Editing an antibody Fv against Lsm2

The target is LSM complex subunit lsm2 from Schizosaccharomyces pombe: MLFYSFFKTLIDTEVTVELKNDMSIRGILKSVDQFLNVKLENISVVDASKYPHMAAVKDLFIRGSVVRYVHMSSAYVDTILLADACRRDLANNKRQ

The starting Fv, numbered sequentially along each chain: VH: EVQLVESGGGLVKPGGSLRLSCAASGFDFSHSLMHWVRQTPEKRLEWVATIGDSDRDKYFPDSVKGRFTISRDNAKNSLYLQMNSLRAEDTAVYYCAREHYKINPYQLIQEVVWGQGTTVTVSS VL: DIVMTQTPLSLSVTPGQPASISCKSSQRLVNSFGLILLNWYLQKPGQSPQLLIYYASNRASGVPDRFSGSGSGTDFTLKISRVEAEDVGVYYCMQMLQIPYTFGGGTKVEIK

Co-folded model of the target and the binder:
């Protein structure tokens, strides 16, 4: 799987998991495997009024087969991708 | 649908100040990476500022650092650019942009949406 | 700063013919994750820029498959297999490997 090692970098970040049935679930990613089976903690459901039976659910395992996308938060992009761009600028002055 | 609408552009004299606004809708603004990018009269594109989901994560090129400040109000779904000590070379169309990432098992997907722009003219 | 050089400055293309645009960076654009941090944008007349290609070769959502990006190292190419009237505008490459983020000077594509 081309991006599995990248998926693991999302562990302990807040993500929004978009399911193929159009439900979206926000939570802290606690585990992910190569098939995008994921475990979320502290979840909330986007448009929760449409899914009242989910109101008491705090932690959720989601099979990768029903996942359409995992949406990254800007905090993750800030700390991982943008910070890497800043470190590269500084490192060019301090090679070796 | 993602929509970004800039406002606040106008004519200002060198040394003056101007505050630009960007009204956002159709996405989770509070968890989005936001940018300002400007287009000069010569049609060159220049990155101006980036803000993460908190007010602490702000980035600027040296050309505007110390003169421009970026901020956001998540309750109003609004992004701001405060421009001080304006110079003639700051004359441009200013765009706000949203950068977003999502993944599936096969690829990392980047999405970038730009607003329609607001014009800033700095002249005597 | 990473300098991005685009060639040609302009193209005039007969409808239905291919077009090719070059972007050259002053240093390699690969990050620690193996991503090539090079985007292509199109600005149609009277419009704001829109993302065409991200990470050198991936088409953005809604972009027709006649657009393709390629390249590695410092040399990147955007190709349009059959230019259509709606493809008119200015094309820009942009690097995101390191701040300050920088754009190429643009390539104007016209239909003759």
């Amino acid at each position: 799987m081309l991006f599995y090692s990248f998926f693991k970098t999302l562990i302990d970040t807040e993500v929004t998991v978009e399911l193929k049935n159009d439900m979206s679930i926000r939570g802290i990613l606690k585990s992910v495997d190569q098939f995008l089976n994921v475990k979320l903690e502290n979840i909330s459901v986007v448009d929760a009024s449409k899914y009242p039976h989910m109101a008491a659910v705090k932690d959720l395992f989601i099979r990768g087969s029903v996942v359409r996308y995992v949406h990254m938060s800007s905090a993750y992009v800030d700390t991982i991708l943008l910070a890497d761009a800043c470190r590269r600028d500084l490192a060019n002055n301090k090679r070796q | 649908e993602v929509q970004l609408v800039e406002s606040g552009g106008g004519l200002v004299k060198p040394g003056g100040s101007l505050r630009l606004s960007c009204a956002a809708s159709g996405f989770d603004f509070s968890h989005s990476l936001m940018h300002w990018v400007r287009q000069t009269p010569e049609k060159r594109l220049e990155w101006v500022a980036t803000i993460g989901d908190s007010d602490r994560d702000k980035y600027f090129p040296d050309s505007v650092k110390g003169r421009f400040t970026i901020s956001r109000d998540n309750a109003k779904n609004s992004l701001y650019l405060q421009m001080n000590s304006l110079r003639a070379e700051d004359t441009a169309v200013y765009y706000c942009a949203r950068e977003h990432y999502k993944i599936n098992p096969y690829q990392l997907i980047q999405e970038v949406v730009w607003g329609q722009g607001t014009t800033v003219t700095v002249s005597s | 700063d990473i300098v991005m050089t685009q060639t040609p400055l302009s193209l005039s293309v007969t409808p239905g013919q291919p077009a090719s645009i070059s972007c050259k960076s002053s240093q390699r654009l690969v990050n620690s994750f193996g991503l090539i941090l090079l985007n292509w944008y199109l600005q149609k007349p009277g419009q704001s820029p829109q993302l065409l290609i991200y990470y050198a070769s991936n088409r953005a959502s809604g972009v027709p498959d006649r657009f393709s990006g390629s390249g590695s190292g410092t040399d990147f190419t955007l190709k349009i297999s059959r230019v259509e009237a709606e493809d008119v505008g200015v094309y820009y490459c942009m690097q995101m490997l390191q701040i300050p983020y920088t754009f190429g000077g643009g390539t104007k594509v016209e239909i003759k």

All structures and outcomes here come from computed predictions rather than measurements.

Round 1. Could heavy-chain Y101V weaken the interaction with the target?

Prediction: Unlikely; it should stay similar. In CDR-H3, valine keeps tyrosine's backbone hydrogen bond to target M72 and its packing against M72 and V77. It no longer reaches target L81, a contact that seems dispensable. The starting design remains the current lead.

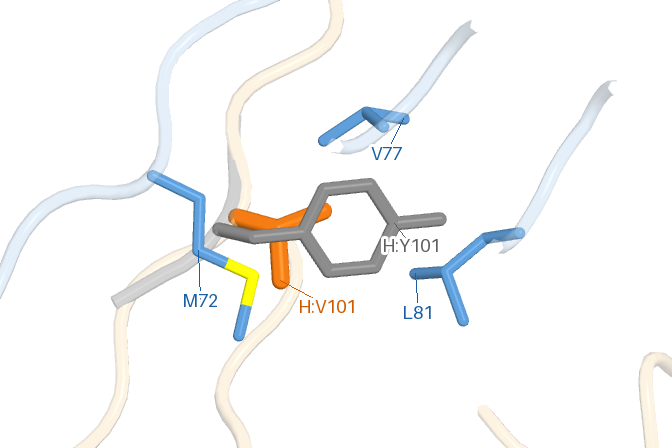
Heavy-chain Y101V, with the old side chain gray, the new one orange and target M72, V77 and L81 blue. Dashes in these pictures mark polar contacts in a single prediction; some don't hold up in repeat predictions, and the text doesn't count them.

Round 2. Is binding impaired by heavy-chain K102W and L108M?

Prediction: Yes, impaired. Both CDR-H3 positions keep their partners, target Y69 and H71 for 102 and target F3 and F6 for 108, and methionine adds M72. These contacts do not explain the decline, and the pair is dropped.

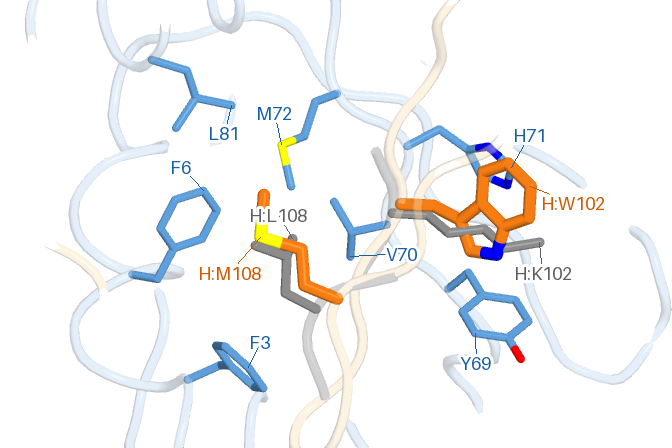
Heavy-chain K102W and L108M with target F3, F6, Y69, H71 and M72.

Round 3. Do heavy-chain H31I and light-chain L97I strengthen binding?

Prediction: No, binding stays about the same. In CDR-H1, isoleucine cannot make histidine's hydrogen bond to target E14, but the backbone bonds to S74 survive. In CDR-L3, position 97 still rests against target R88. Neither edit is kept.

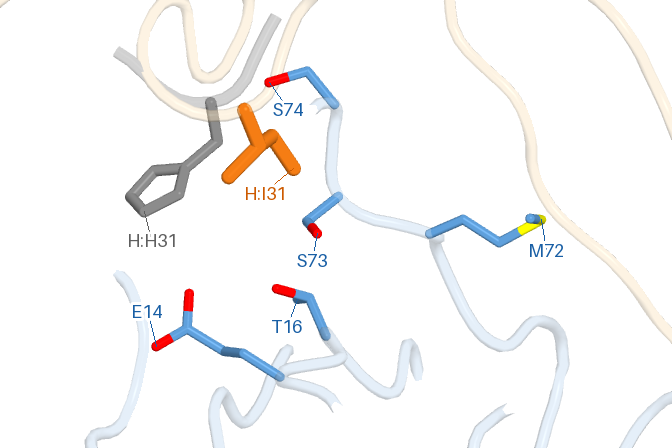
Heavy-chain H31I with target E14, S73 and S74.

Round 4. Would heavy-chain Y101V with light-chain L97I be a step backward?

Prediction: Yes, binding probably worsens. Valine again loses target L81, while isoleucine trades packing against target R88 for a backbone hydrogen bond to R87. The binder shifts and heavy-chain H31 loses its bonds to target S74. Edits tolerated in other settings may not combine safely, and the current lead stands.

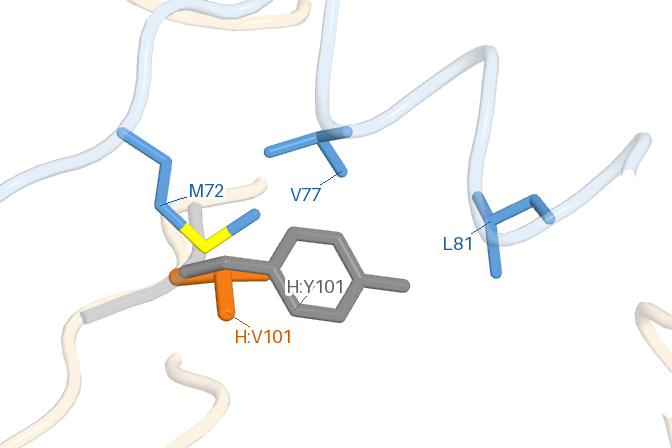
Heavy-chain Y101V with target M72, V77 and L81.

Round 5. In terms of binding, is light-chain S32R an improvement or a regression over the current lead?

Prediction: Neither; it performs on par. The CDR-L1 serine only grazes target D84 and R88, whereas the longer, positive arginine forms a salt bridge with D84. The cost of pulling charges out of water may offset that gain. The edit is set aside.

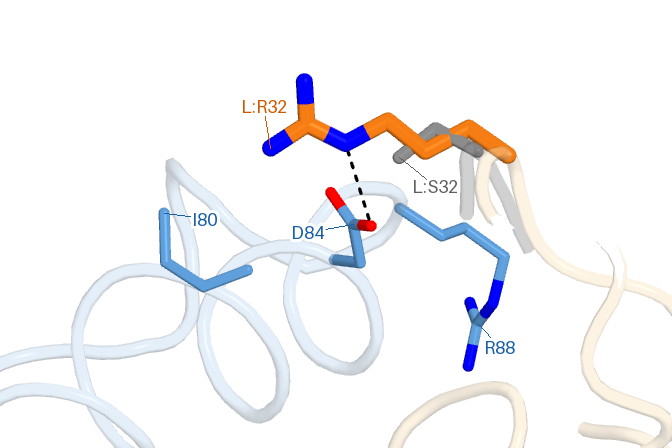
Light-chain S32R with target I80, D84 and R88.

Round 6. Could heavy-chain I103Q weaken the interaction?

Prediction: Yes, it likely weakens it. This CDR-H3 isoleucine nestles against target F6, F7 and V70. Glutamine keeps the backbone bond to V70, touches F7 and M72 and hydrogen-bonds to the F3 backbone, but gives up packing against F6 and V70. A polar amide seems ill suited to this oily patch, and isoleucine stays.

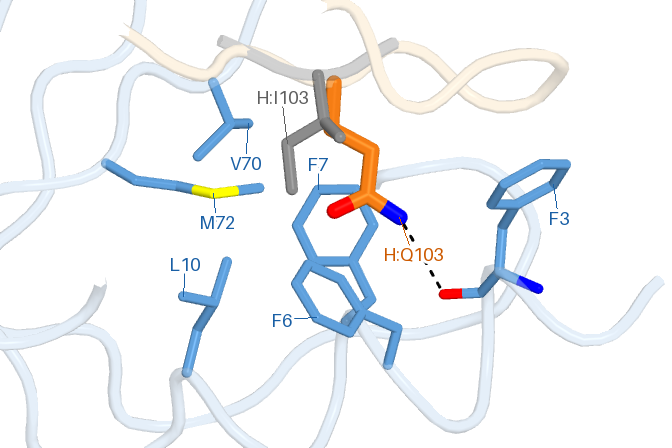
Heavy-chain I103Q with target F3, F6, F7, V70 and M72.

Round 7. Is binding impaired by heavy-chain Y101L?

Prediction: No, it's preserved. Like valine, leucine holds on to target M72 and V77 and lets go of L81, suggesting that an aromatic ring is optional here. The current lead is unchanged.

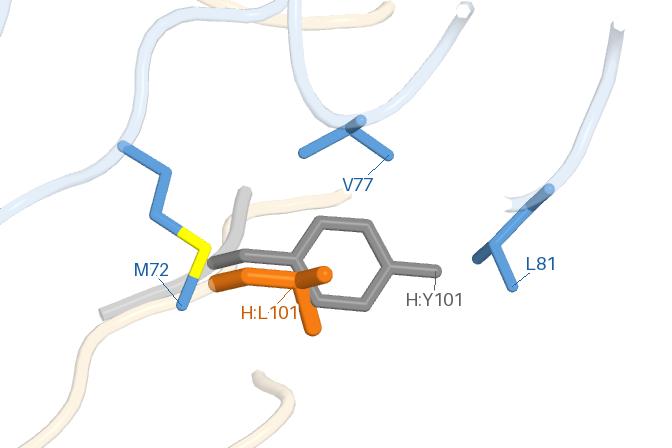
Heavy-chain Y101L with target M72, V77 and L81.

Round 8. Do heavy-chain Y101F and I103T strengthen binding?

Prediction: No, binding gets weaker. Phenylalanine reproduces tyrosine's contacts, while the smaller, more polar threonine loses target F6. Heavy-chain H31 also loses its bonds to target S74. Threonine's polarity would fit the glutamine result, but neither edit is tested alone. Both are dropped.

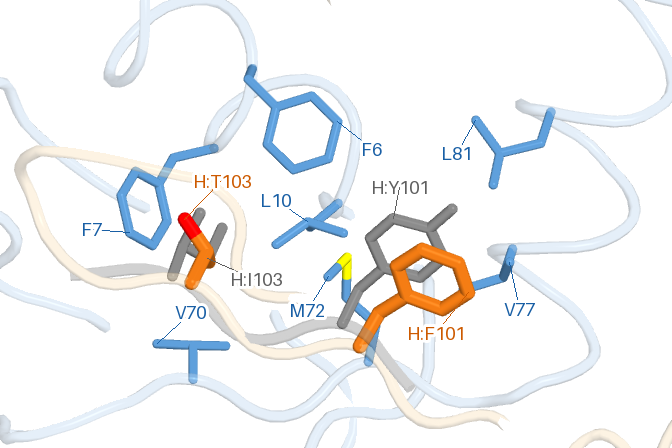
Heavy-chain Y101F and I103T with target F6, F7, V70, M72, V77 and L81.

Round 9. Would heavy-chain I103Y and I109Y be a step backward?

Prediction: No, more like standing still. Tyrosine at 103 leaves target F6 but adds L10, L36 and M72, while 109, also in CDR-H3, stays against target Y69. Heavy-chain N104 loses its own contact with Y69. The patch appears to have room for a ring, but the pair is not adopted.

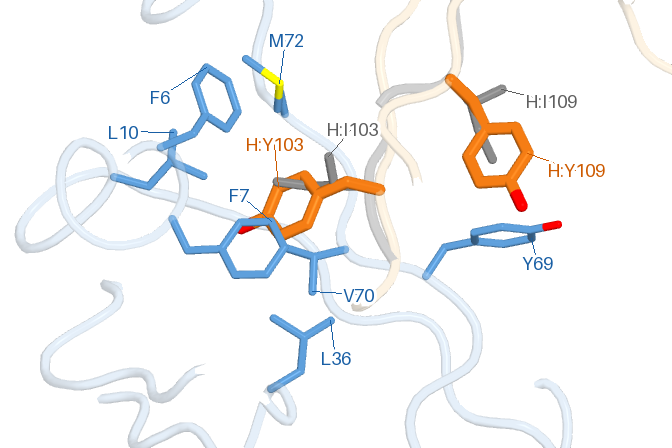
Heavy-chain I103Y and I109Y with target F7, L10, L36, Y69 and M72.

Round 10. Is the variant with heavy-chain D53I and N104Y an improvement or a regression?

Prediction: A large regression. In the current lead, D53 in CDR-H2 touches target A75 and makes a backbone hydrogen bond to S74, while N104 in CDR-H3 lies against target Y69. With these small polar residues replaced by bulkier ones, the complex cannot be modelled reliably, so contacts offer no explanation. Both edits are discarded.

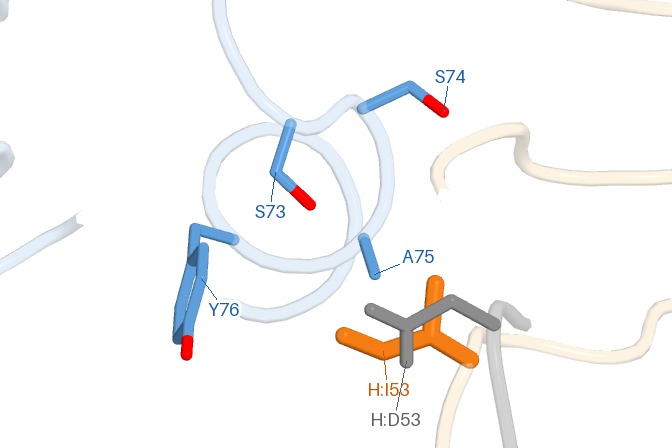
Heavy-chain D53I with target S73, S74, A75 and Y76.

Round 11. Could light-chain L35M and M96W weaken the interaction?

Prediction: Yes, they likely weaken it. The original CDR-L1 and CDR-L3 residues just brush target F3 and A85, respectively, and both replacements meet target L81. The binder moves, and heavy-chain H31 loses its hydrogen bonds to target E14 and S74. Crowding near L81 may be responsible. Neither edit is kept.

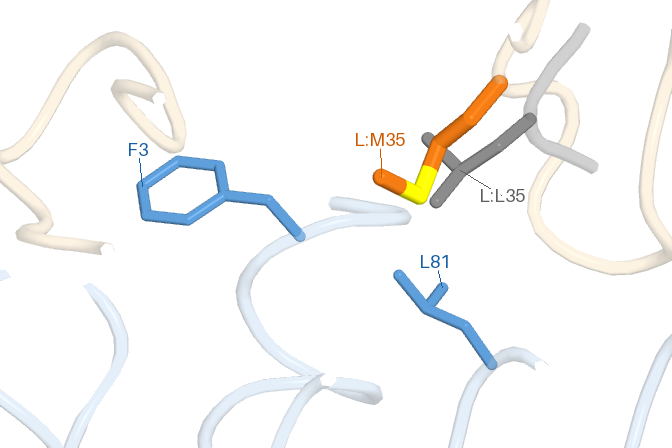
Light-chain L35M with target F3 and L81.

Round 12. Is binding impaired by heavy-chain Y59F?

Prediction: No, it's preserved. Without its hydroxyl, this CDR-H2 ring still meets target C86, though no longer L82. The hydroxyl seems to matter little, and the current lead keeps its tyrosine.

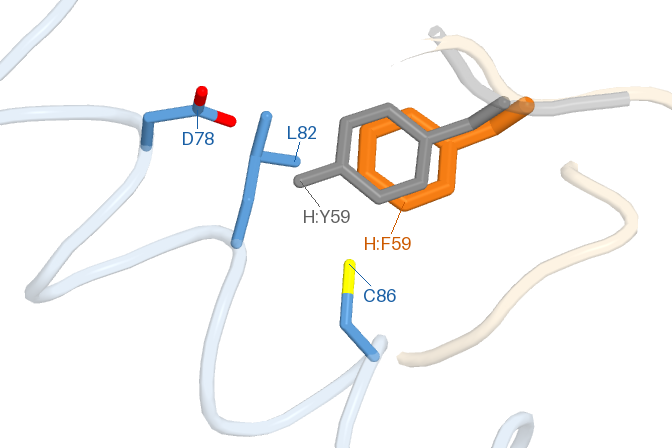
Heavy-chain Y59F with target D78, L82 and C86.

Round 13. Do heavy-chain I103M and light-chain S32R strengthen binding?

Prediction: Yes, they strengthen it. Methionine exchanges target F6 for L10 and M72 while keeping F7, V70 and the backbone bond. Arginine again forms a salt bridge with target D84. Since S32R alone makes little difference, the gain plausibly comes from flexible, nonpolar methionine fitting the patch, perhaps with arginine's help. Both edits enter the current lead.

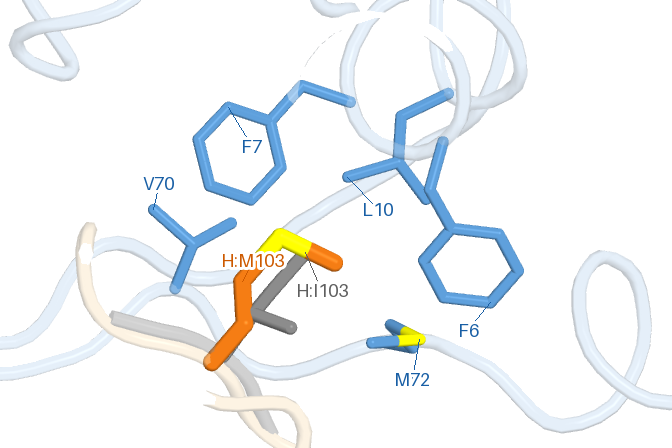
Heavy-chain I103M with target F6, F7, L10, V70 and M72.

Round 14. Would heavy-chain H31I on its own be a step backward?

Prediction: No, binding holds steady. Isoleucine gives up the hydrogen bond to target E14 and contact with R26, but retains S73 and backbone pairing with S74. As in round 3, histidine looks replaceable. The edit is not carried forward.

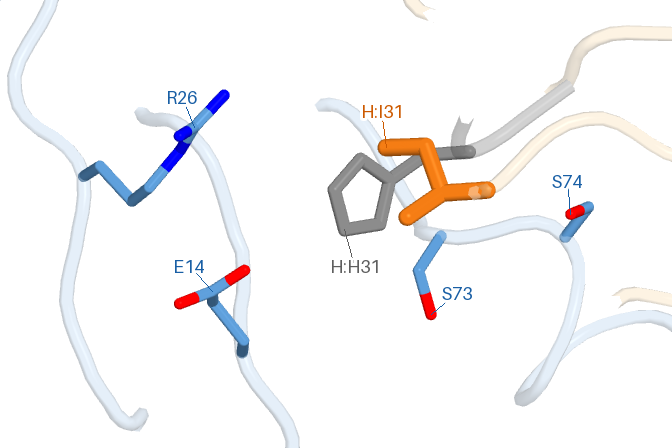
Heavy-chain H31I with target E14, R26, S73 and S74.

Round 15. Is heavy-chain S32D with light-chain I99N an improvement or a regression?

Prediction: An improvement. In CDR-H1, aspartate only skims target S74, as serine does. In CDR-L3, isoleucine's contact with target C86 gives way to asparagine's with D89, a reasonable neighbour for a polar amide. Light-chain N31 and R32 also gain hydrogen bonds to the target backbone at L81 and I80, respectively. The credit cannot be divided between the edits, and both join the current lead.

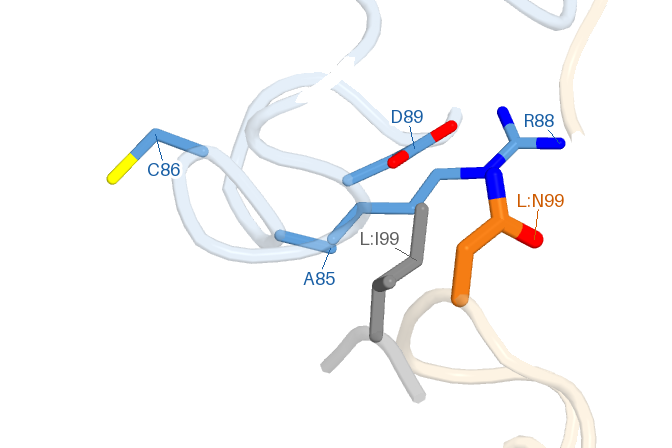
Light-chain I99N with target A85, C86, R88 and D89.

Round 16. Could heavy-chain D57Y weaken the interaction?

Prediction: Unlikely; it should strengthen it slightly. The CDR-H2 aspartate sits near target D78, another negative charge. Neutral tyrosine instead lies against target D78 and L90, probably easing repulsion while adding packing. The edit is kept.

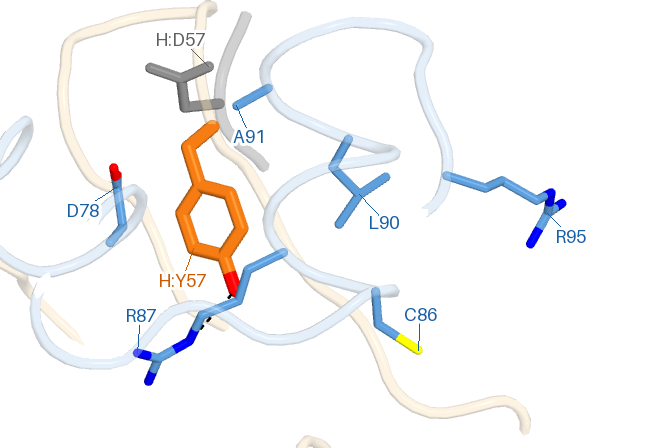
Heavy-chain D57Y with target D78 and L90.

The best design carries heavy-chain S32D, D57Y and I103M with light-chain S32R and I99N. Its interface is confidently modelled, and it is predicted to bind far better than the start.

Its sequence: VH: EVQLVESGGGLVKPGGSLRLSCAASGFDFSHDLMHWVRQTPEKRLEWVATIGDSDRYKYFPDSVKGRFTISRDNAKNSLYLQMNSLRAEDTAVYYCAREHYKMNPYQLIQEVVWGQGTTVTVSS VL: DIVMTQTPLSLSVTPGQPASISCKSSQRLVNRFGLILLNWYLQKPGQSPQLLIYYASNRASGVPDRFSGSGSGTDFTLKISRVEAEDVGVYYCMQMLQNPYTFGGGTKVEIK

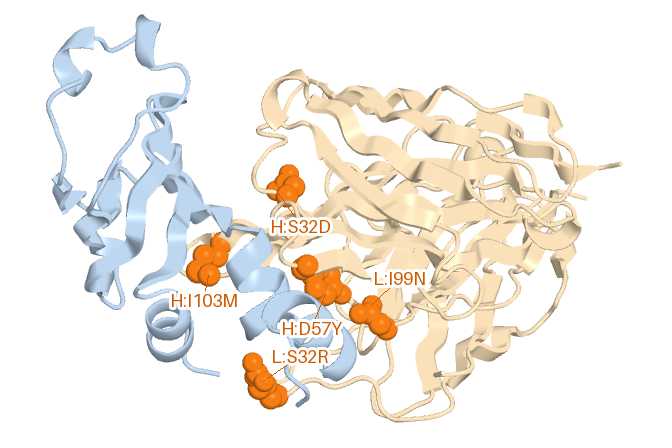
The final complex, with the target pale blue, the binder pale orange and the changed side chains as orange spheres.

What does this target want from a binder?

The predictions favor an interface built around CDR-H3, with heavy-chain 101 and 103 pairing backbone to backbone with target M72 and V70. Position 103 does best with a nonpolar side chain, and the final methionine touches target F6, F7, L10, V70 and M72. Position 101 accepts tyrosine, leucine or valine, though valine probably fares worse alongside light-chain L97I. At heavy-chain 31, backbone pairing with target S74 appears more important than the side chain.

Around that core, they slightly favor tyrosine over aspartate at heavy-chain 57, beside acidic target D78, and they favor heavy-chain D32 together with polar light-chain N99. Light-chain R32 ends up hydrogen-bonded to the backbone of target I80, and its earlier salt bridge alone brings no predicted gain.

The predictions argue against glutamine, and possibly threonine, at heavy-chain 103. They also disfavor the bulkier pairs of heavy-chain K102W with L108M, light-chain L35M with M96W and, above all, heavy-chain D53I with N104Y. Extra contacts do not ensure a better prediction, particularly when the binder shifts to make them.